Q: What are we starting from, and how does it sit on the target?

The target is reactive intermediate/imine deaminase: MSTITDKKVVAASDAPPAVGPYSQGIRTGNFVYLAGQIPLVGDSGKLVDGGITEQTEQVIANIKALLASQGLDLGAVVKSTVFLYDMNDFAAMNAVYSKHFTAPYPARSTIQVARIPKDSLVEIEVVAVAA

The starting binder is a nanobody: QVQLQESGGGSVQPGGSLTLSCAASGYTLDGYDVGWFRQAPGKENEGVAAIGPKGRYITYADSVKGRFTISRDNAKDTVYLRMNSLKPEDTAIYYCASKEFDFDYFGDAEYWGQGTQVTVSS

Here is the predicted structure of the unmutated complex.
């Protein structure tokens, strides 16, 4: 039985690149840990136009791109953490979230924070498990 | 040539108003935090106000809260500092600076203006 010491970078060219001392994601064994995703469009350095609905769609698209690099989809997600700039955006964020995630749902935390990078309205990080 | 240029400084009486402008050339401001800083004679540089790239994050020094307002117009690559109820202690050279905040905490571009003088005296 192998140890869990291997640590492989997860990257996708159609998701925003890492621009600092972090990876877009890390795979160790069957676990995939993704960096928190903000609604950047590709490598443009710019947020998608629009408000919470459009930003949540882009965040989930970025997550999907990273998972796809590992042969996974959102059904593999077991934990999500949603960071909101404004908790009053919860219902609109959740409407988008519920279009993309299906039962059995990930365990989820949703919290309001003081600031999100690039003045984003939403950031989501996930943990997924490969079969 | 990448640079920031302040304008709008001048002399006013106590209780007066001025609006400072900070215009970027050679790059766009829409991905940058922008801050206003000031240096009074014989004093260290102090932060006055800052605004995030989309205008959601705004902070003020305690000494100017309720009197100064920072705003931005990304279509014009310009940030403004509206200064009301000016006091003699607001006399200083005012600088704007921009910094890209994009997950890299080291070595990113930081641009400063040349400064504009604000003088508040009777």
């Amino acid at each position: 039985m192998s140890t869990i010491t291997d640590k492989k970078v997860v990257a996708a060219s159609d998701a925003p690149p890492a621009v600092g001392p972090y990876s877009q994601g890390i795979r160790t064994g069957n676990f995939v840990y993704l960096a928190g995703q903000i609604p950047l469009v590709g490598d443009s350095g710019k947020l998608v136009d629009g408000g919470i609905t459009e930003q949540t769609e882009q965040v989930i698209a970025n997550i999907k791109a990273l998972l796809a690099s590992q042969g996974l989809d959102l059904g593999a997600v077991v934990k999500s953490t949603v960071f909101l700039y404004d908790m009053n955006d919860f219902a609109a964020m959740n409407a988008v979230y519920s279009k993309h995630f299906t039962a059995p749902y990930p365990a989820r935390s949703t919290i309001q924070v003081a600031r999100i990078p690039k003045d984003s309205l939403v950031e989501i990080e996930v943990v997924a498990v490969a079969a | 040539q990448v640079q920031l240029q302040e304008s709008g400084g001048g002399s006013v009486q106590p209780g007066g108003s001025l609006t400072l402008s900070c215009a970027a050339s050679g790059y766009t401001l829409d991905g940058y935090d922008v801050g206003w800083f000031r240096q009074a004679p014989g004093k260290e540089n102090e932060g006055v106000a800052a605004i995030g790239p989309k205008g959601r994050y705004i902070t003020y020094a305690d000494s100017v809260k309720g009197r100064f307002t920072i705003s931005r117009d990304n279509a014009k690559d310009t940030v403004y500092l509206r200064m009301n109820s000016l006091k003699p202690e607001d006399t200083a050279i005012y600088y704007c600076a921009s910094k890209e905040f994009d997950f890299d905490y080291f070595g990113d571009a930081e641009y400063w203006g040349q400064g504009t003088q604000v003088t508040v005296s009777s």

A: The structures and outcomes here are all model predictions, and none has been measured. Numbering is sequential along each chain.

The nanobody sits against loops of the target. In its CDR1, Asp30 and Asp33 form salt bridges with target Lys46 and Arg115, respectively. CDR2 runs along target Asp119 and also reaches target Leu47, Tyr85, Arg115, Lys118 and Leu121. In CDR3, Phe101 rests on target Pro117, and Asp102 on target Val19.

Q: What verdict would you give Arg56Tyr, in the nanobody's CDR2?

A: Arg56 packs against target Tyr85, Asp119 and Leu121, makes backbone hydrogen bonds to Tyr85 and Asp119, and bonds through its side chain to Asp119's backbone. The verdict is favourable: predicted binding goes up, and this variant becomes the running best. Tyrosine gives up the side-chain bond but keeps the rest, while binder Tyr57 and Phe101 gain backbone hydrogen bonds to target Asp119 and Lys118, respectively. An aromatic ring probably suits this partly hydrophobic patch.

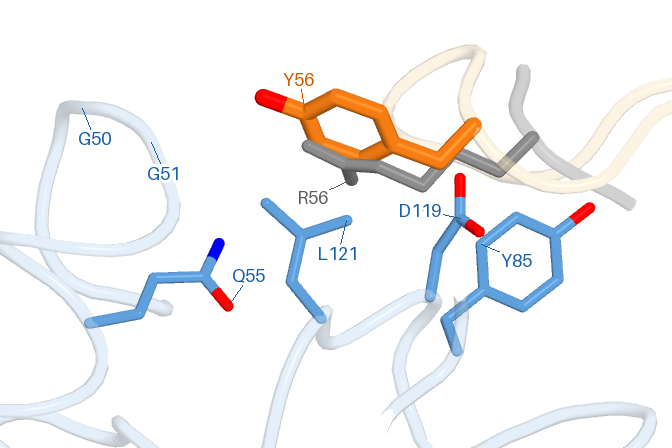
Arg56Tyr near target Tyr85, Asp119 and Leu121, with the old side chain gray, the new one orange and target residues blue. These views use one predicted model apiece and draw its polar contacts as dashes; the text counts only contacts that most of the models share.

Q: What does Asp33Gln do to affinity?

A: Asp33, in CDR1, forms the salt bridge with target Arg115. The mutation sharply reduces predicted affinity, and the nanobody no longer has a reliable placement. Glutamine is longer and uncharged, so the likely cause is the loss of a well-positioned partner for arginine's positive charge.

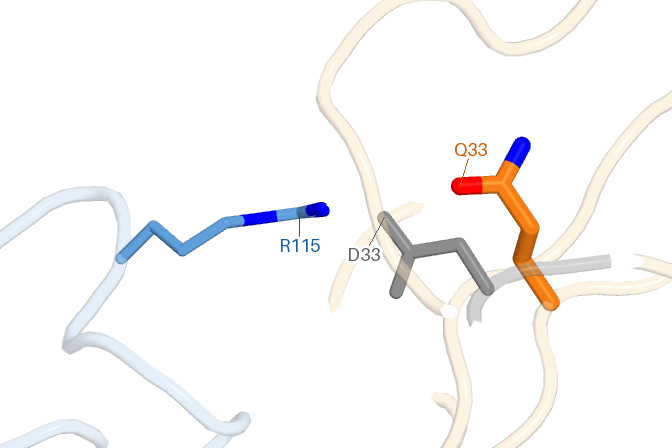
Asp33Gln beside target Arg115.

Q: Is the Tyr56Trp variant worth pursuing?

A: Tyr56 lies against target Tyr85, Asp119 and Leu121. No, the variant is predicted to bind far worse, with no dependable pose. Tryptophan is aromatic too, but its double ring may be too wide for the space.

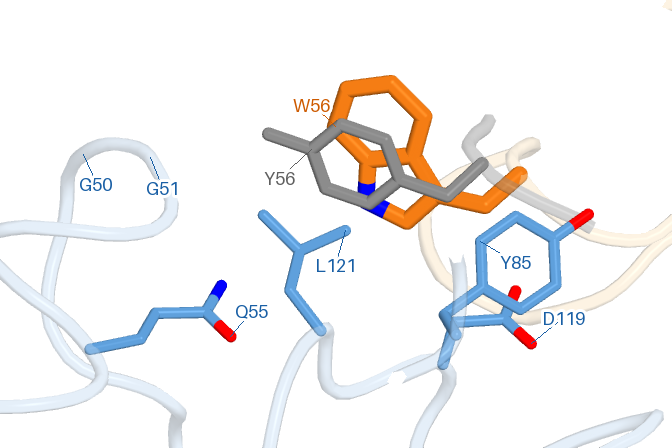
Tyr56Trp near target Tyr85, Asp119 and Leu121.

Q: How would you judge Pro53Glu?

A: In the running best, this CDR2 proline packs against target Asp119. The mutation is favourable, raising predicted binding, and is carried forward. Glu53 packs against target Lys118, forms a salt bridge with it, and makes a backbone hydrogen bond to Asp119, although binder Phe101 loses its bond to Lys118. The charge pairing probably helps, as may the backbone NH that proline lacks.

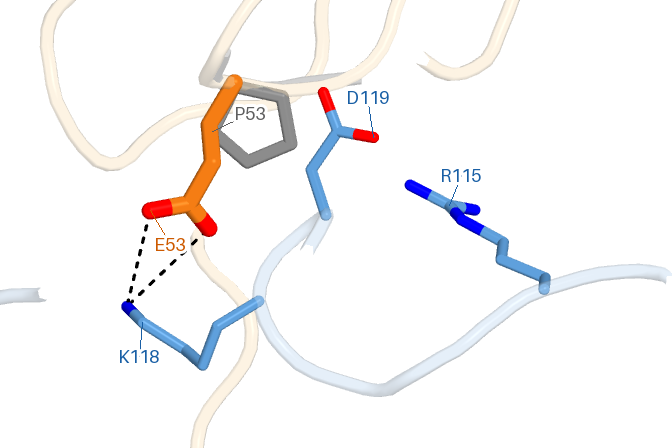
Pro53Glu with target Arg115, Lys118 and Asp119.

Q: What do Tyr57Trp, Phe101Gly and Phe103Met together do to affinity?

A: Tyr57 packs on target Arg115 and makes a backbone hydrogen bond to Asp119. In CDR3, Phe101 lies against target Pro117 and Lys118, and Phe103 against those residues plus Val19 and Ile38. The combination raises predicted affinity and becomes the running best.

The pose shifts. Trp57 keeps the tyrosine's contacts, Gly101 only grazes target Lys118, and Met103 makes a backbone hydrogen bond to target Arg115. Binder Asp102 now packs on target Pro117 and bonds to Lys118's backbone. Shedding bulky rings may let CDR3 settle differently, and tryptophan offers arginine a broader face, but no single mutation can take the credit.

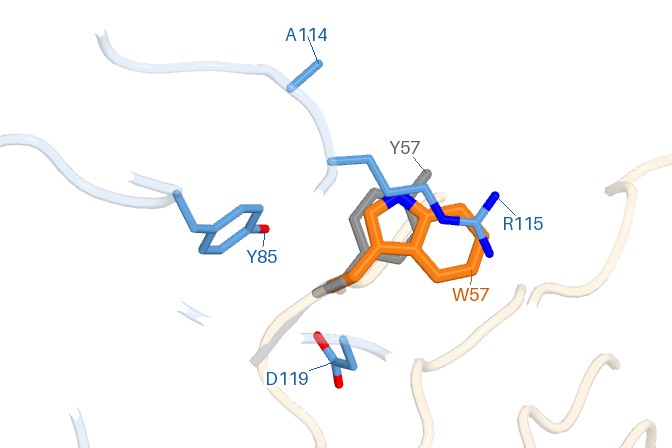
Tyr57Trp near target Tyr85, Ala114, Arg115 and Asp119.

Q: Is Tyr56Arg worth pursuing in this new setting?

A: Tyr56 still packs on target Tyr85, Asp119 and Leu121, with backbone hydrogen bonds to Tyr85 and Asp119. No, restoring arginine weakens predicted binding. It keeps those contacts and regains its bond to Asp119's backbone, so the contacts alone don't explain the drop. A flexible, charged chain may fit this patch less well than a rigid ring.

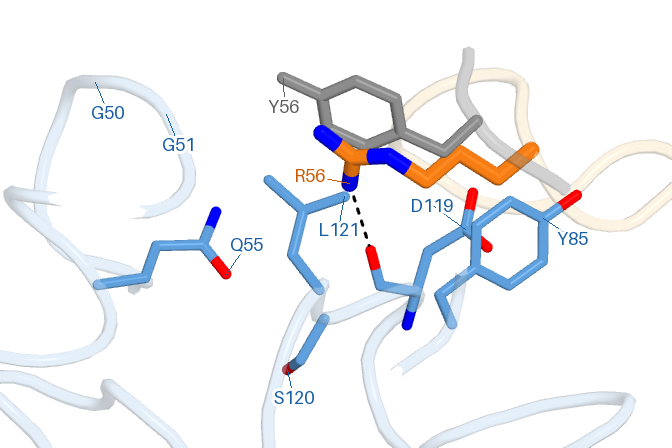
Tyr56Arg among target Tyr85, Asp119, Ser120 and Leu121.

Q: And your verdict on Tyr56Trp, now that the residues around it have changed?

A: It replaces the same tyrosine, lying against target Tyr85, Asp119 and Leu121. The verdict is strongly unfavourable: predicted binding falls steeply, and again no trustworthy pose emerges. The same result in both settings suggests a local limit on size or shape.

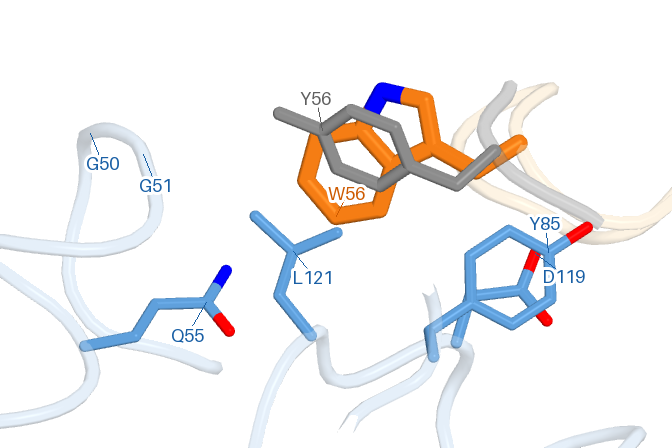
Tyr56Trp with target Gly50, Gly51, Tyr85, Asp119 and Leu121.

Q: How does Gly52His affect affinity?

A: Gly52, in CDR2, only brushes target Asp119. Histidine reduces predicted affinity greatly and leaves the pose uncertain. Glycine can matter with little contact: there may be no room for a ring here, or the loop may need glycine's backbone freedom.

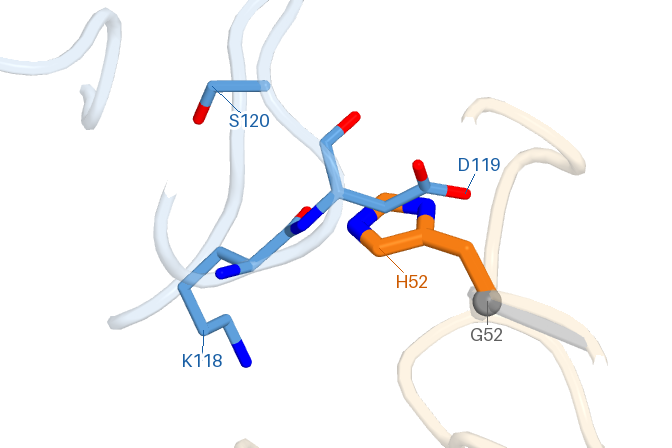
Gly52His laid onto the earlier design's pose, near target Lys118, Asp119 and Ser120.

Q: Is Gly55Leu worth taking further?

A: Gly55 makes one of CDR2's backbone hydrogen bonds to target Asp119. No, the variant is expected to bind far worse, and it cannot be placed with confidence. Leucine could in principle make the same backbone bond, so its side chain probably crowds the target or distorts the loop.

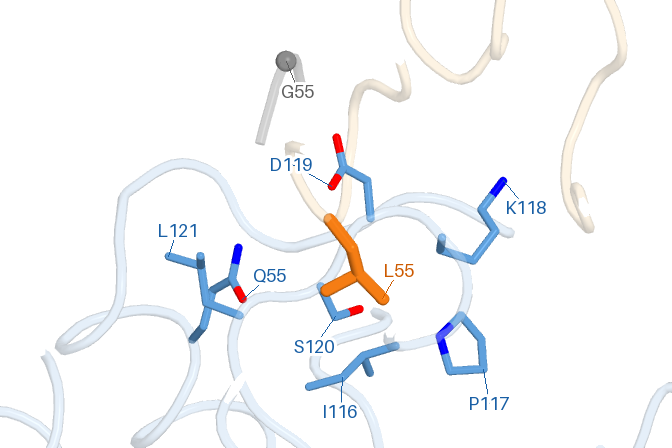
Gly55Leu laid onto the earlier design's pose, near target residues Ile116 through Leu121.

Q: What is the verdict on Glu53Asp, Tyr56Thr and Gly101Arg together?

A: Glu53 pairs with target Lys118, Tyr56 covers target Tyr85, Asp119 and Leu121, and Gly101 sits at the edge of Lys118. The set is very unfavourable, with much weaker predicted binding and no settled pose. Aspartate has less reach, threonine covers less surface, and arginine brings positive charge near a lysine. Any of these could contribute, and this variant cannot separate them.

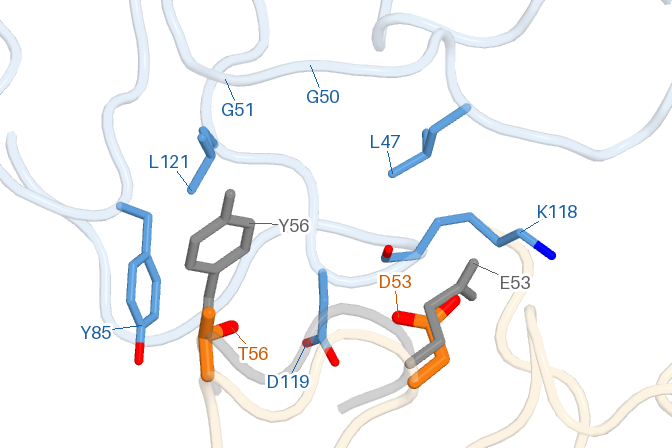
Tyr56Thr and Glu53Asp near target Tyr85, Lys118, Asp119 and Leu121.

Q: What does Tyr56Leu do to affinity?

A: The tyrosine supplies packing on target Tyr85, Asp119 and Leu121, along with its backbone hydrogen bonds. Leucine reduces predicted affinity. It retains all these contacts, so they leave the loss unexplained. Hydrophobic character alone seems insufficient; tyrosine's flat ring may fill the site better than arginine or leucine, without tryptophan's bulk.

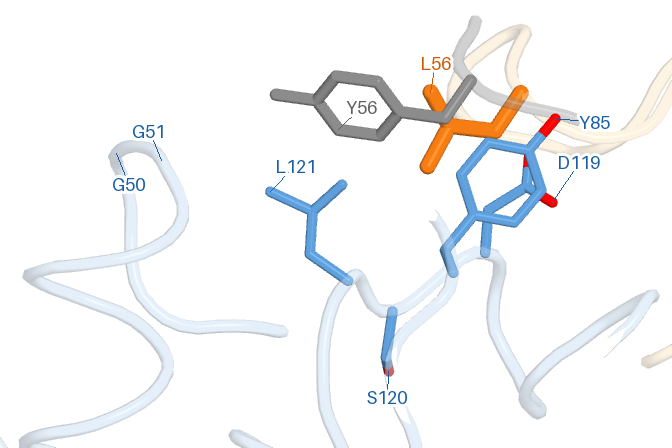
Tyr56Leu beside target Tyr85, Asp119, Ser120 and Leu121.

Q: Is the Glu53Phe variant worth pursuing?

A: Glu53 has the salt bridge and packing with target Lys118, plus a backbone hydrogen bond to Asp119. No, predicted binding is far worse, and the model finds no convincing arrangement. Phenylalanine cannot pair with the lysine's charge. Since uncharged proline allowed a pose in earlier designs, the ring's bulk may also be at fault.

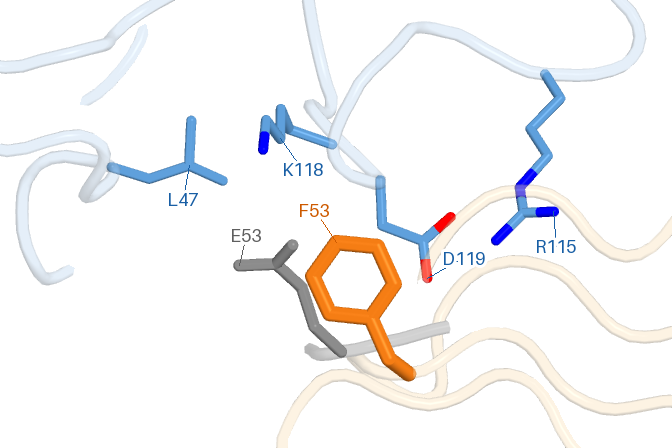
Phe replacing Glu53, near target Leu47, Arg115, Lys118 and Asp119.

Q: How would you rate Trp57Glu?

A: Trp57, in CDR2, rests on target Arg115 and makes a backbone hydrogen bond to Asp119. The mutation is highly unfavourable: predicted binding drops a long way, and the pose becomes unreliable. Although glutamate could pair with arginine, it removes the aromatic face that both tyrosine and tryptophan provide. It may also be repelled by target Asp119.

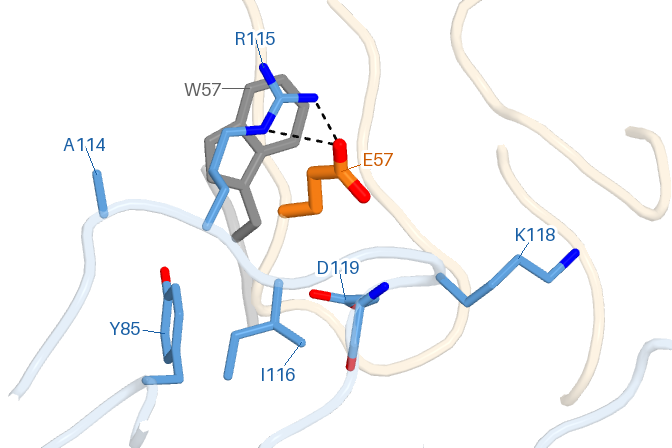
Trp57Glu near target Tyr85, Arg115, Lys118 and Asp119.

Q: What happens to affinity with Asp102Ser?

A: Asp102, in CDR3, packs on target Pro117 and hydrogen-bonds to the backbone of Lys118. The mutation reduces predicted affinity. Serine loses those contacts and makes only glancing contact with target Arg115, while binder Met103 loses its backbone bond to that arginine. The aspartate probably helps hold this stretch of CDR3 in place.

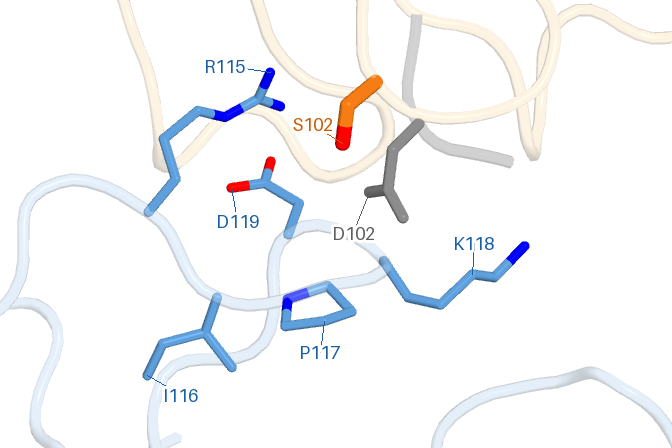
Asp102Ser alongside target residues Arg115 through Asp119.

Q: Is a variant combining Gly52Asn, Tyr56Val and Ile58Val worth pursuing?

A: All are in CDR2. Gly52 lightly touches target Asp119, Tyr56 packs on target Tyr85, Asp119 and Leu121, and Ile58 just reaches Tyr85. No, it is predicted to bind far worse and has no reliable pose. Adding a side chain at 52 and removing the ring at 56 both echo earlier losses, but their shares here are unknown.

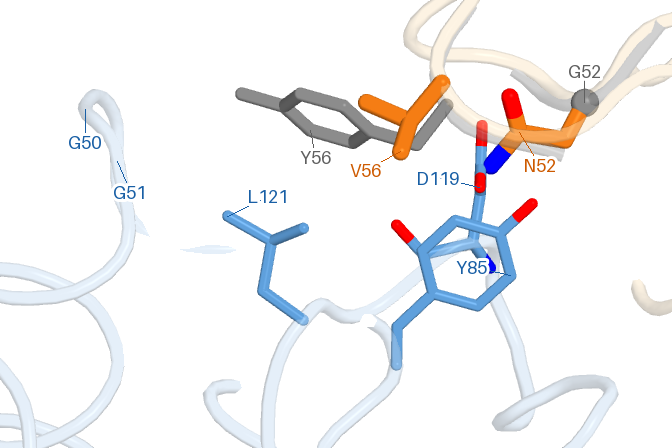
Tyr56Val and Gly52Asn laid onto the earlier design's pose, near target Tyr85, Asp119 and Leu121.

Q: What verdict would you give Gly55His, Tyr56Trp and Trp57Gln together?

A: Each original residue makes a backbone hydrogen bond to target Asp119, with Tyr56 also packing around target Tyr85 and Trp57 on target Arg115. The verdict is strongly unfavourable, with far weaker predicted binding and an unresolved pose. Tyr56Trp causes a large loss by itself, so this says little about the other mutations.

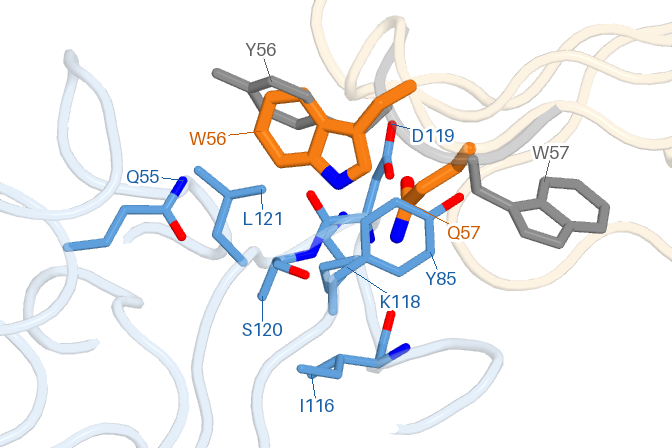
Tyr56Trp and Trp57Gln laid onto the earlier design's pose, near target Tyr85, Lys118, Asp119 and Leu121.

Q: What does Ile58Val alone do to affinity?

A: Ile58 has only marginal contact with target Tyr85. The mutation leaves predicted affinity about the same, and the running best keeps isoleucine. Valine retains that faint contact, so the extra carbon seems to matter little. The earlier loss with Gly52Asn and Tyr56Val therefore probably comes from one or both of those mutations.

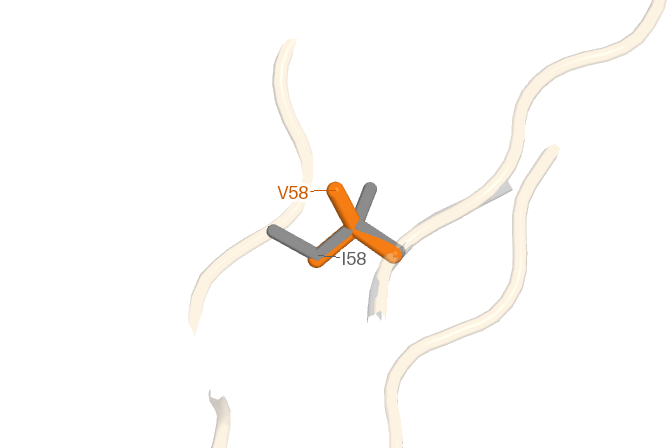
Ile58Val, with no target residue close enough to be drawn.

Q: Which design comes out best overall?

A: The one carrying Pro53Glu, Arg56Tyr, Tyr57Trp, Phe101Gly and Phe103Met. It is predicted to bind far better than the starting nanobody, with a confidently modelled interface.

Its sequence is: QVQLQESGGGSVQPGGSLTLSCAASGYTLDGYDVGWFRQAPGKENEGVAAIGEKGYWITYADSVKGRFTISRDNAKDTVYLRMNSLKPEDTAIYYCASKEGDMDYFGDAEYWGQGTQVTVSS

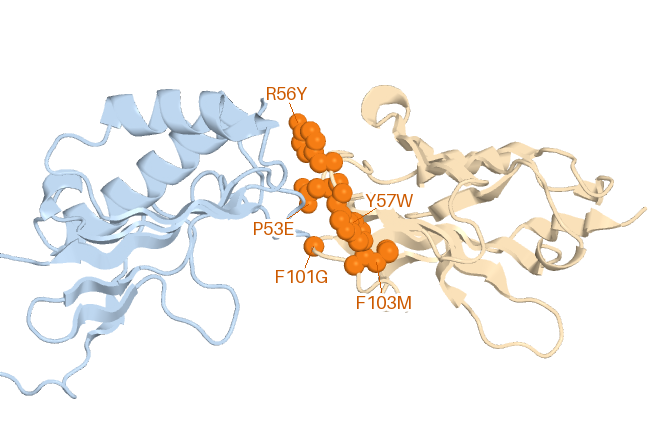
The whole final complex, with the target pale blue, the binder pale orange and side chains that differ from the start as orange spheres.

Q: So what does this target want from a binder?

A: The predictions favour a CDR2 whose backbone, from position 53 through 57, hydrogen-bonds to target Asp119, with binder Lys54 also packing on target Leu47. Around that core, they favour tyrosine at 56 against target Tyr85 and Leu121, and an aromatic residue at 57 against target Arg115.

They also favour well-placed acids on the binder: Asp33 paired with target Arg115, Glu53 paired with target Lys118, and Asp102 reaching Lys118's backbone. Gly101 and Met103 belong to the best design, though their benefit is seen only as a package with Trp57. Position 58 tolerates isoleucine or valine.

The predictions argue against bulky replacements for the binder's Gly52 and Gly55, against tryptophan, arginine or leucine at 56, and against glutamate at 57. They likewise disfavour exchanging the acids for the neutral residues tried: glutamine at 33, phenylalanine at 53 and serine at 102.